# Tuning a minibinder against a nucleotidyltransferase domain

An arginine on a loop stands out in this binding site, where most of the charged side chains are acidic. The site belongs to a nucleotidyltransferase domain-containing protein from Spirochaetota, and the starting design was an 83-residue helical minibinder.

Target sequence: MNFGFTDRQKNLLKHILSKYIGSGAVIVYGSRANGKYTERSDVDLVIRGCNENSERLLLSIKDEIDESDFPFLVDIQYYESIKNPELINHINHVGKIIFECGKAH

Starting binder: MSELEELKEVVYEAWEELKRLKGLPLKKKDREYLEYLLERAERFMEAVERKGFSGERLFEGEKIKRNYERMKERVIRRLKASQ

Predicted starting complex, target first:
């Protein structure tokens, strides 16, 4: 499944992410990763393996997405900042990479 | 519908309204509607905080709180820009 995105929407999201994320990968999880989404579902993202971990970076990404033609509400966290073990397990089991830099580990 | 589901719906409605208004002058009715949505969302958020998060056991409540805060910030920013 393509997460419920058109090719144009997927490419737009990846283009925006690439401007801000220089290392690591972005992973889709939640309903859009496990196929249980609707048109009203938000997009759940985590960044894993990024050198940057500031909230300013996350806000910049969300601001650019919000000003773009991307139609869905996007939530972004750093994987390494997640403390809830059930969320970590969910991401590890259903998460799918949507964007990957050349240094993702 | 639970308070958490009500909050999700109001946040979604506010987000759609912000998208509809992008690039447009903010009329008096638009301002009043955004303020109404923000007030409703705050009431549902307060109720959710008192009861604790409900619904899906995985992280759903934490995500809705983040989405609410994002929506609130965007609505306030839009209202200030349109003085």
């Amino acid at each position: 499944m393509n997460f419920g995105f058109t090719d144009r929407q997927k490419n737009l999201l990846k283009h925006i992410l690439s401007k801000y994320i220089g290392s690591g990968a972005v992973i889709v999880y939640g309903s859009r990763a496990n196929g249980k989404y609707t048109e009203r579902s938000d997009v759940d993202l985590v960044i894993r393996g990024c050198n940057e971990n500031s909230e300013r970076l996350l806000l910049s990404i969300k601001d650019e997405i919000d000003e773009s033609d991307f139609p869905f509400l996007v939530d972004i966290q750093y994987y390494e900042s997640i403390k809830n073990p059930e969320l970590i397990n969910h991401i590890n089991h259903v998460g799918k990479i949507i964007f990957e830099c050349g240094k993702a580990h | 519908m639970s308070e958490l589901e009500e909050l999700k719906e109001v946040v979604y409605e506010a987000w759609e309204e912000l998208k509809r208004l992008k690039g447009l002058p903010l009329k008096k009715k638009d301002r009043e509607y955004l303020e109404y949505l923000l007030e409703r969302a705050e009431r549902f958020m307060e109720a959710v905080e008192r009861k604790g998060f409900s619904g899906e056991r995985l992280f759903e409540g934490e995500k809705i709180k983040r989405n609410y805060e994002r929506m609130k910030e965007r609505v306030i920013r839009r209202l200030k820009a349109s003085q």

All structures and outcomes here were computed, and no affinity was measured.

Binder helix 1 lay against the target loops carrying R40 and L73. Helix 3 ran past the target's L87, its aspartates D42, D44 and D75, and a helix bearing D63, D66 and E67. Each step mutated the binder and was compared with the baseline, the best design up to that point.

## Step 1: F59W

The F59W variant was examined for binding, and the prediction was a large gain over the baseline. In helix 3, F59 had rested against the target's L87 and H90. Tryptophan kept those neighbours and also reached Y29 and E86, so its broader ring probably covered this patch more fully. F59W was carried forward.

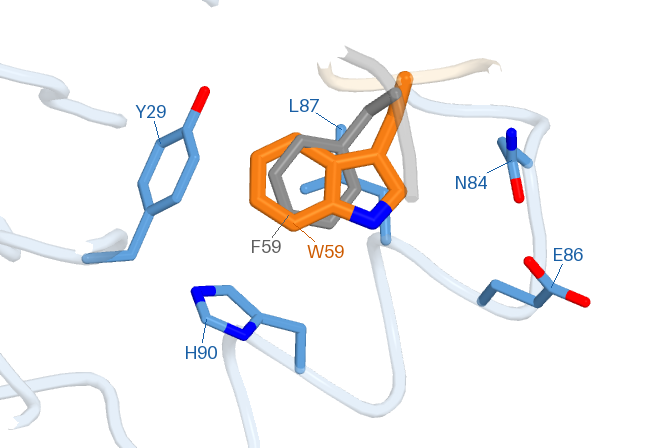
F59W near the target's Y29, E86, L87 and H90, with the old side chain in gray, the new one in orange and target residues in blue. Only one of the repeated predictions is pictured each time, with dashes for its possible hydrogen bonds; some don't hold up in repeat predictions, and the text doesn't count them.

## Step 2: N67L

N67L weakened predicted binding. This helix 3 asparagine had hydrogen-bonded to the target's D42 and touched L73, whereas leucine merely leaned on D42. Elsewhere, binder R70 lost its salt bridge to target D63, although binder E16 gained one to R40. Giving up the hydrogen bond may have been costly in this setting, and the baseline was retained.

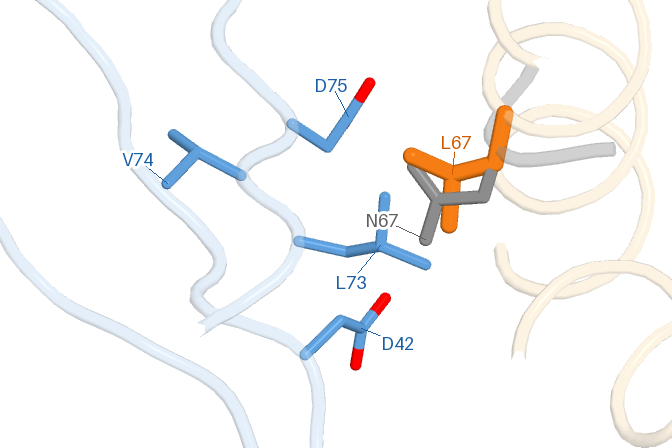
N67L beside the target's D42, L73, V74 and D75.

## Step 3: W15D + W59L

Adding W15D + W59L was expected to make binding much weaker. W15, in helix 1, had lain against the target's D66 and L73, but aspartate found no lasting partner. Leucine at 59 kept Y29 and H90 while losing E86 and L87. The binder shifted, and its K19 lost hydrogen bonds to the target backbone. Removing either large ring could have contributed, and neither mutation was kept.

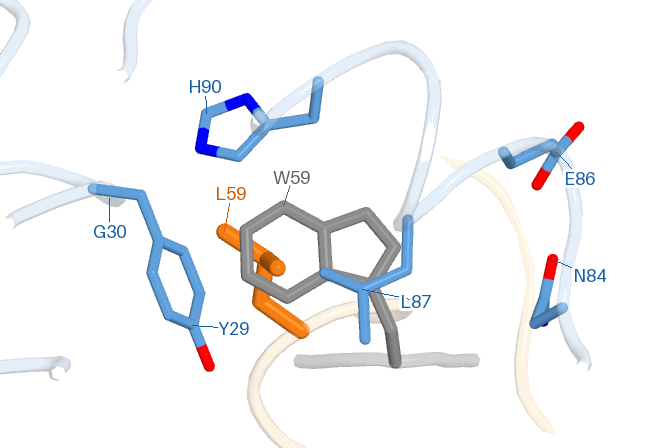
W59L with the target's Y29, E86, L87 and H90.

## Step 4: Y12A + R66Y

The computed effect of Y12A + R66Y on binding was strongly negative. Alanine at 12, in helix 1, still touched the target's R40. In helix 3, R66 had formed a salt bridge with target D75 and lain against Q77; tyrosine instead hydrogen-bonded to K62. The lost charge pair is a plausible cause, though the smaller side chain at 12 may also have mattered. The baseline stood.

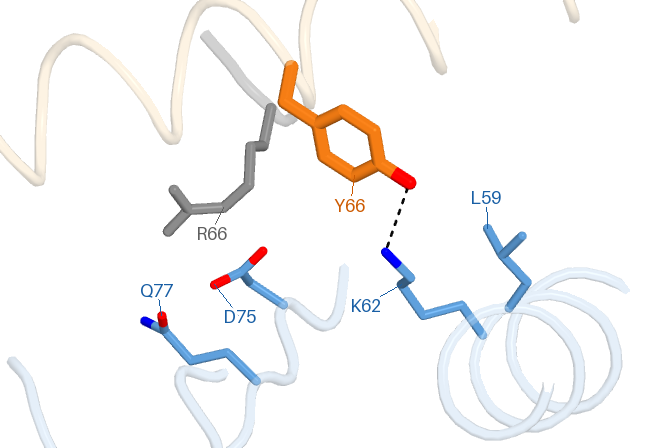
R66Y among the target's L59, K62, D75 and Q77.

## Step 5: K22R + R74E

Owing to K22R + R74E, the modelled complex weakened greatly. At loop position 22, arginine still bonded to the target backbone and added a salt bridge to D69. In helix 3, however, R74 had paired with the target's D63 and E67, and glutamate held neither. A negative charge facing an acidic helix seems the likelier problem. Both mutations were dropped.

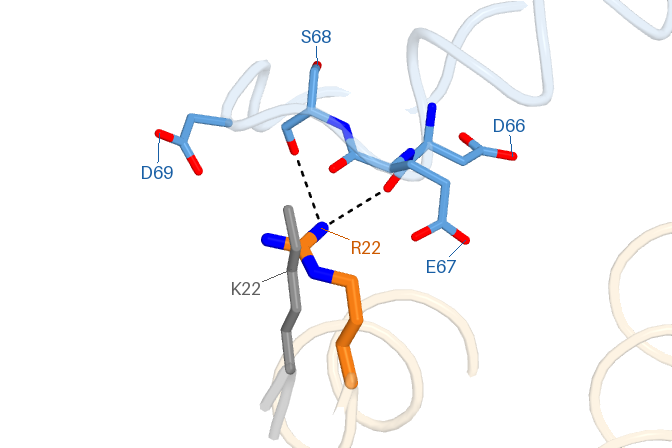
K22R next to the target's D66, E67, S68 and D69.

## Step 6: E13A + K63Y

For E13A + K63Y, the binding prediction was a large loss relative to the baseline. The variant could not be placed reliably, so only the old contacts are informative. E13, in helix 1, had just grazed the target's R40, whereas K63, in helix 3, had formed salt bridges with D42 and D44. Tyrosine cannot supply that positive charge, which makes K63Y the stronger suspect. The pair was discarded.

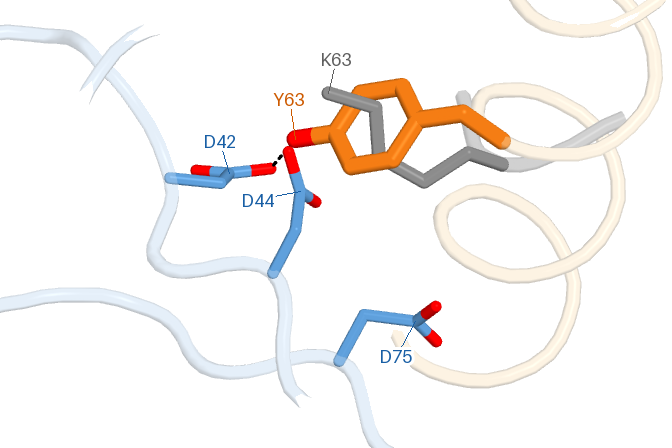
K63Y and the target's D42, D44 and D75.

## Step 7: W15I

W15I sharply weakened predicted binding. Where tryptophan had covered the target's D66 and L73, isoleucine only brushed L73, and binder K19 lost hydrogen bonds to the backbone of D66 and S68. This single mutation suggests that being hydrophobic was not enough at 15, and that the reach of a flat ring mattered. The baseline was unchanged.

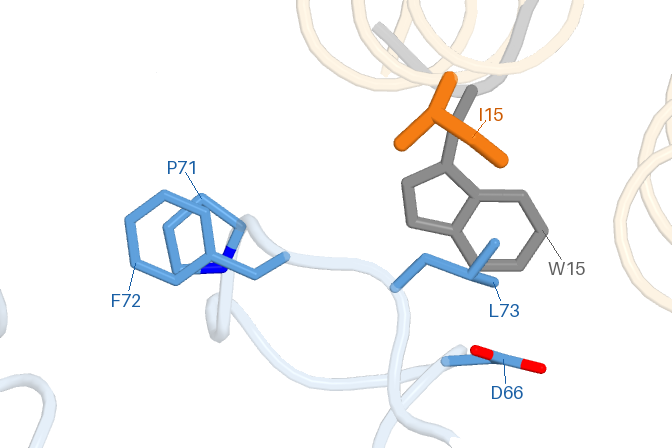
W15I facing the target's D66, P71, F72 and L73.

## Step 8: R70Y + M71R

Adding R70Y + M71R was expected to make binding tighter. Both positions lie in helix 3. R70 had formed salt bridges with the target's D63 and D66. Tyrosine instead settled against L59 and K62, hydrogen-bonding to D63 and to the backbone of K62 and D63. M71 had lacked a stable partner, but arginine there paired with target D66, while binder R77 picked up D63.

The binder thus seems to have gained ring packing while neighbouring arginines took over the charge pairs. Neither mutation was tested alone, and both entered the baseline.

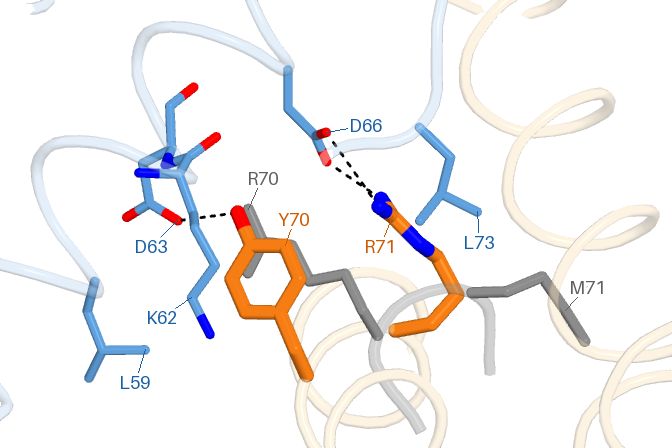
R70Y + M71R against the target's L59, K62, D63, D66 and L73.

## Step 9: L58Q + W59I + K63N + R74H

The predicted effect of L58Q + W59I + K63N + R74H on binding was strongly negative, and no trustworthy arrangement of the complex emerged. Within helix 3, L58 had only skimmed the target's N84. The other mutations removed the ring beside L87, the lysine serving D42 and D44, and the arginine serving D63, D66 and E67. Blame could not be divided among them, and none was kept.

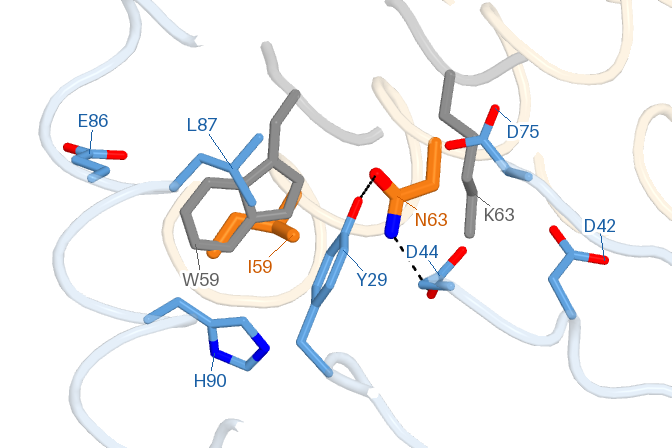
W59I + K63N near the target's D42, D44, D75, L87 and H90.

## Step 10: E9Y + K22G + K63R + R66N

With E9Y + K22G + K63R + R66N, the computed complex weakened greatly, and the binder's placement became uncertain. E9 had paired with the target's R40, K22 had bonded to the S68 backbone, and R66 had paired with D75. Their replacements were all neutral, and only K63R preserved its charge. Several polar links were probably lost together, and the baseline remained.

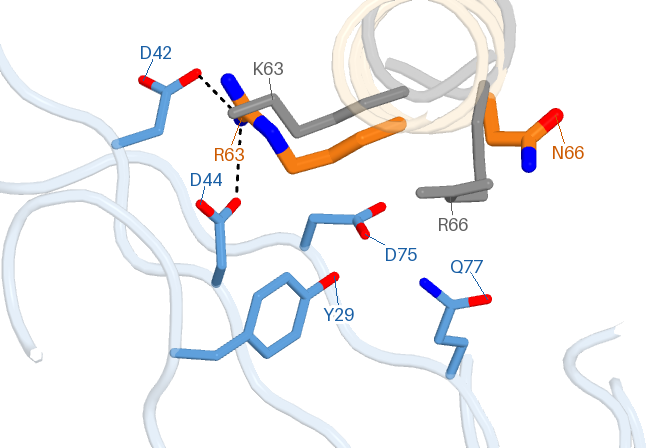
K63R + R66N with the target's D42, D44, D75 and Q77.

## Step 11: Y12D + R74Y

The Y12D + R74Y variant was predicted to bind far less well than the baseline. Y12 had rested on the target's R40 and L73; aspartate scarcely reached R40, despite their opposite charges. Tyrosine at 74 still touched target D66 and hydrogen-bonded to E67, but the arginine's salt bridges were gone. Lost packing and lost charge pairing may both have counted. Neither mutation was retained.

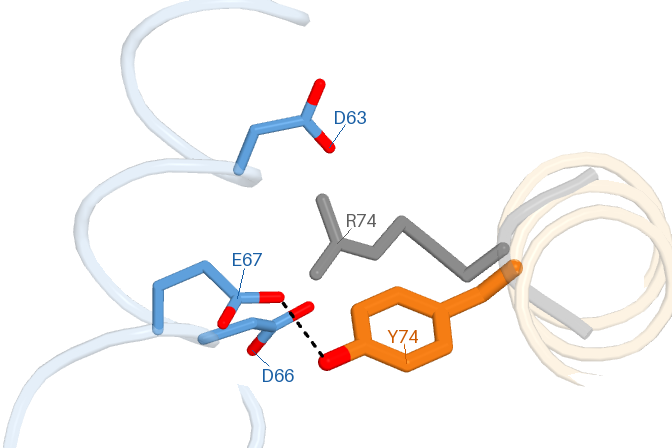
R74Y opposite the target's D63, D66 and E67.

## Step 12: W15F + Y33F + L58E + N67L

W15F + Y33F + L58E + N67L improved predicted binding. Phenylalanine at 15 preserved the contacts tryptophan had by then made with the target's P71, F72 and L73. Position 33, in helix 2, stayed out of the interface, and position 58 remained marginal to target N84. Leucine at 67 lay against D75, and binder K8 gained a salt bridge to D42.

N67L had been unfavorable alone in step 2, but the asparagine had since lost its hydrogen bond to D42, so replacing it perhaps cost less. No single mutation can be credited, and all four were carried forward.

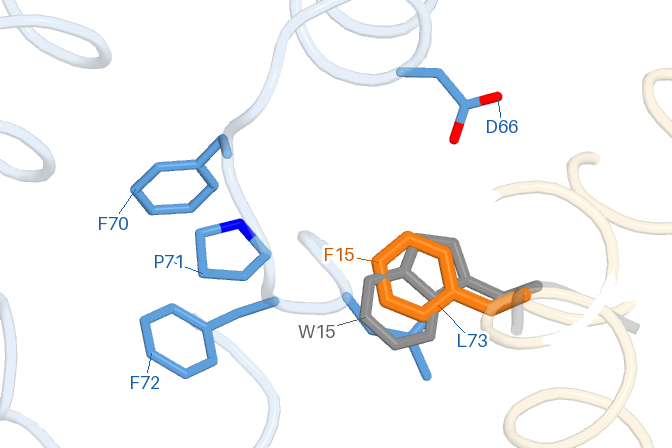
W15F beside the target's D66, F70, P71, F72 and L73.

## Step 13: V11L

Adding V11L was expected to leave binding about the same. In helix 1, valine had sat against the target's L73, which the longer leucine only grazed. Binder Y12 gained backbone hydrogen bonds to target S41 and L73, while binder K22 lost its bond to S68. These changes may have offset one another, and the baseline kept valine.

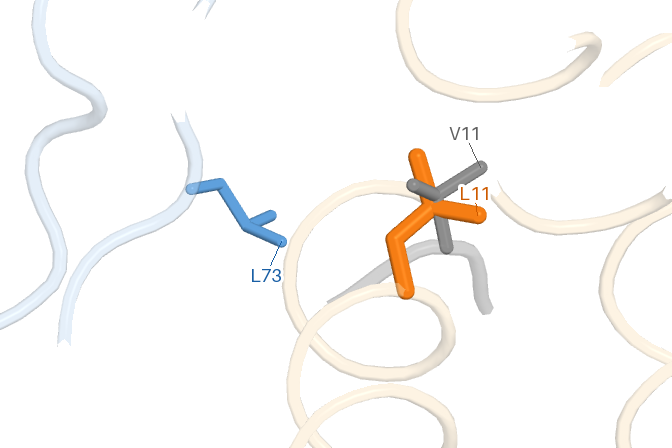
V11L next to the target's L73.

## Step 14: E58S + R66Q

The modelled effect of E58S + R66Q on binding was strongly negative. Serine at 58 made new hydrogen bonds to the target's N84 and E86. Glutamine at 66, however, gave up the salt bridge to D75, and binder Y70 lost part of its hold on the target helix. As in step 4, new hydrogen bonds apparently failed to compensate for losing the arginine. The baseline stood.

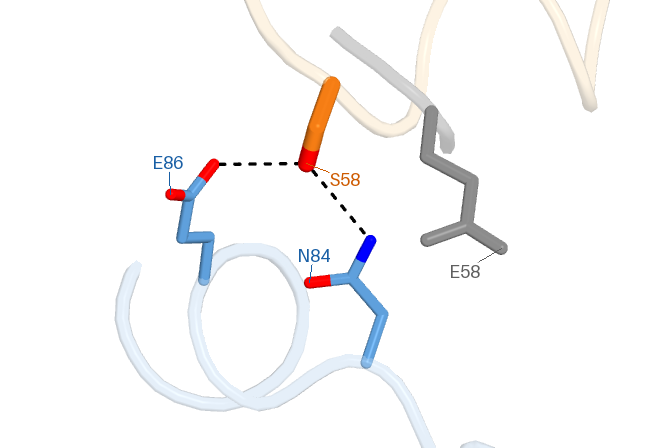
E58S with the target's N84 and E86.

## Step 15: K63W + R66H

Owing to K63W + R66H, the predicted complex weakened greatly, with no dependable binding position. The lysine and arginine had together engaged the target's D42, D44 and D75. Tryptophan is bulky and neutral, and histidine is short and usually uncharged, so these aspartates were presumably left without suitable partners. Both mutations were rejected.

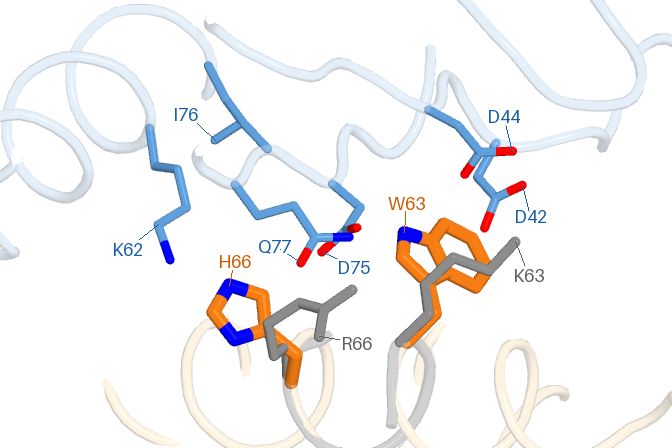
K63W + R66H, laid onto the earlier design's pose, by the target's D42, D44 and D75.

## Step 16: K63R + L67R

For K63R + L67R, the binding prediction was a loss relative to the baseline. Arginine at 63 kept the salt bridge to the target's D44 but lost that to D42. Arginine at 67 left D75 and paired with D42, while binder K8 lost its own bridge there. The extra charge seems only to have redistributed partners, and the pair was not kept.

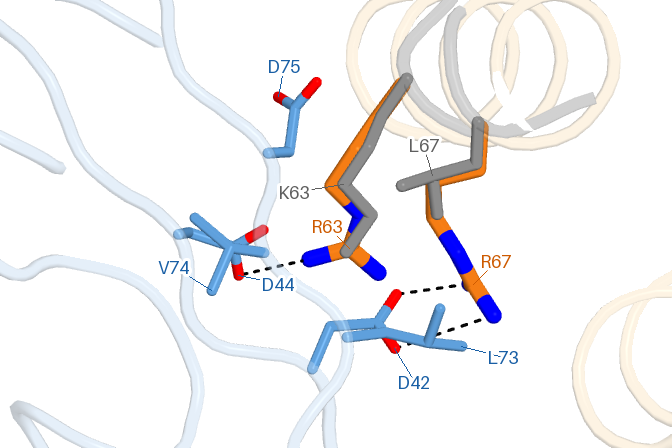
K63R + L67R near the target's D42, D44, L73 and D75.

## What the target wants

The best design came from step 12 and was predicted to bind far better than the start. It carried W15F + Y33F + L58E + F59W + N67L + R70Y + M71R.

Final binder: MSELEELKEVVYEAFEELKRLKGLPLKKKDREFLEYLLERAERFMEAVERKGFSGEREWEGEKIKRLYEYRKERVIRRLKASQ

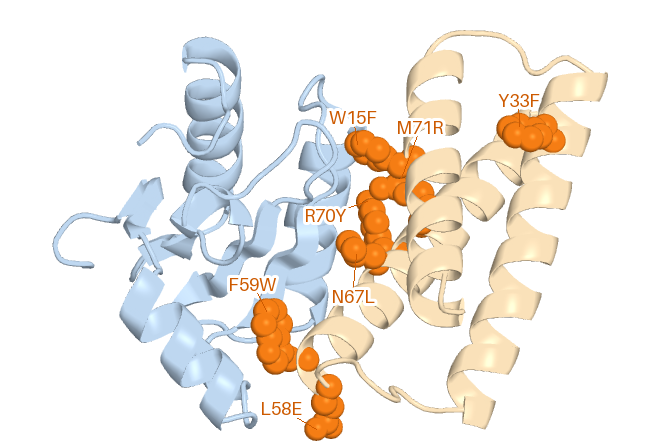
The final complex, with the target in pale blue, the binder in pale orange and side chains that differ from the start as orange spheres.

The predictions favor aromatic rings at binder positions 15 and 59: phenylalanine or tryptophan against the target's P71–L73 loop, and tryptophan beside L87. Single mutations support both preferences. They also favor binder Y70 together with R71 against the target's acidic helix, and keeping Y12 over R40 and L73, though that evidence came from combined mutations.

Around these rings, the predictions favor matching charges: binder K63 for target D42 and D44, R66 for D75, and R74 for D63, D66 and E67. Every variant that replaced one of these fared worse, although each also carried another mutation. Binder K8 and E9 added salt bridges to D42 and R40, and K19 and K22 bonded to the target backbone.

The predictions argue against aliphatic or acidic side chains in place of the rings, against removing positive charge opposite the acidic clusters, and against assuming that another arginine or hydrogen bond must help.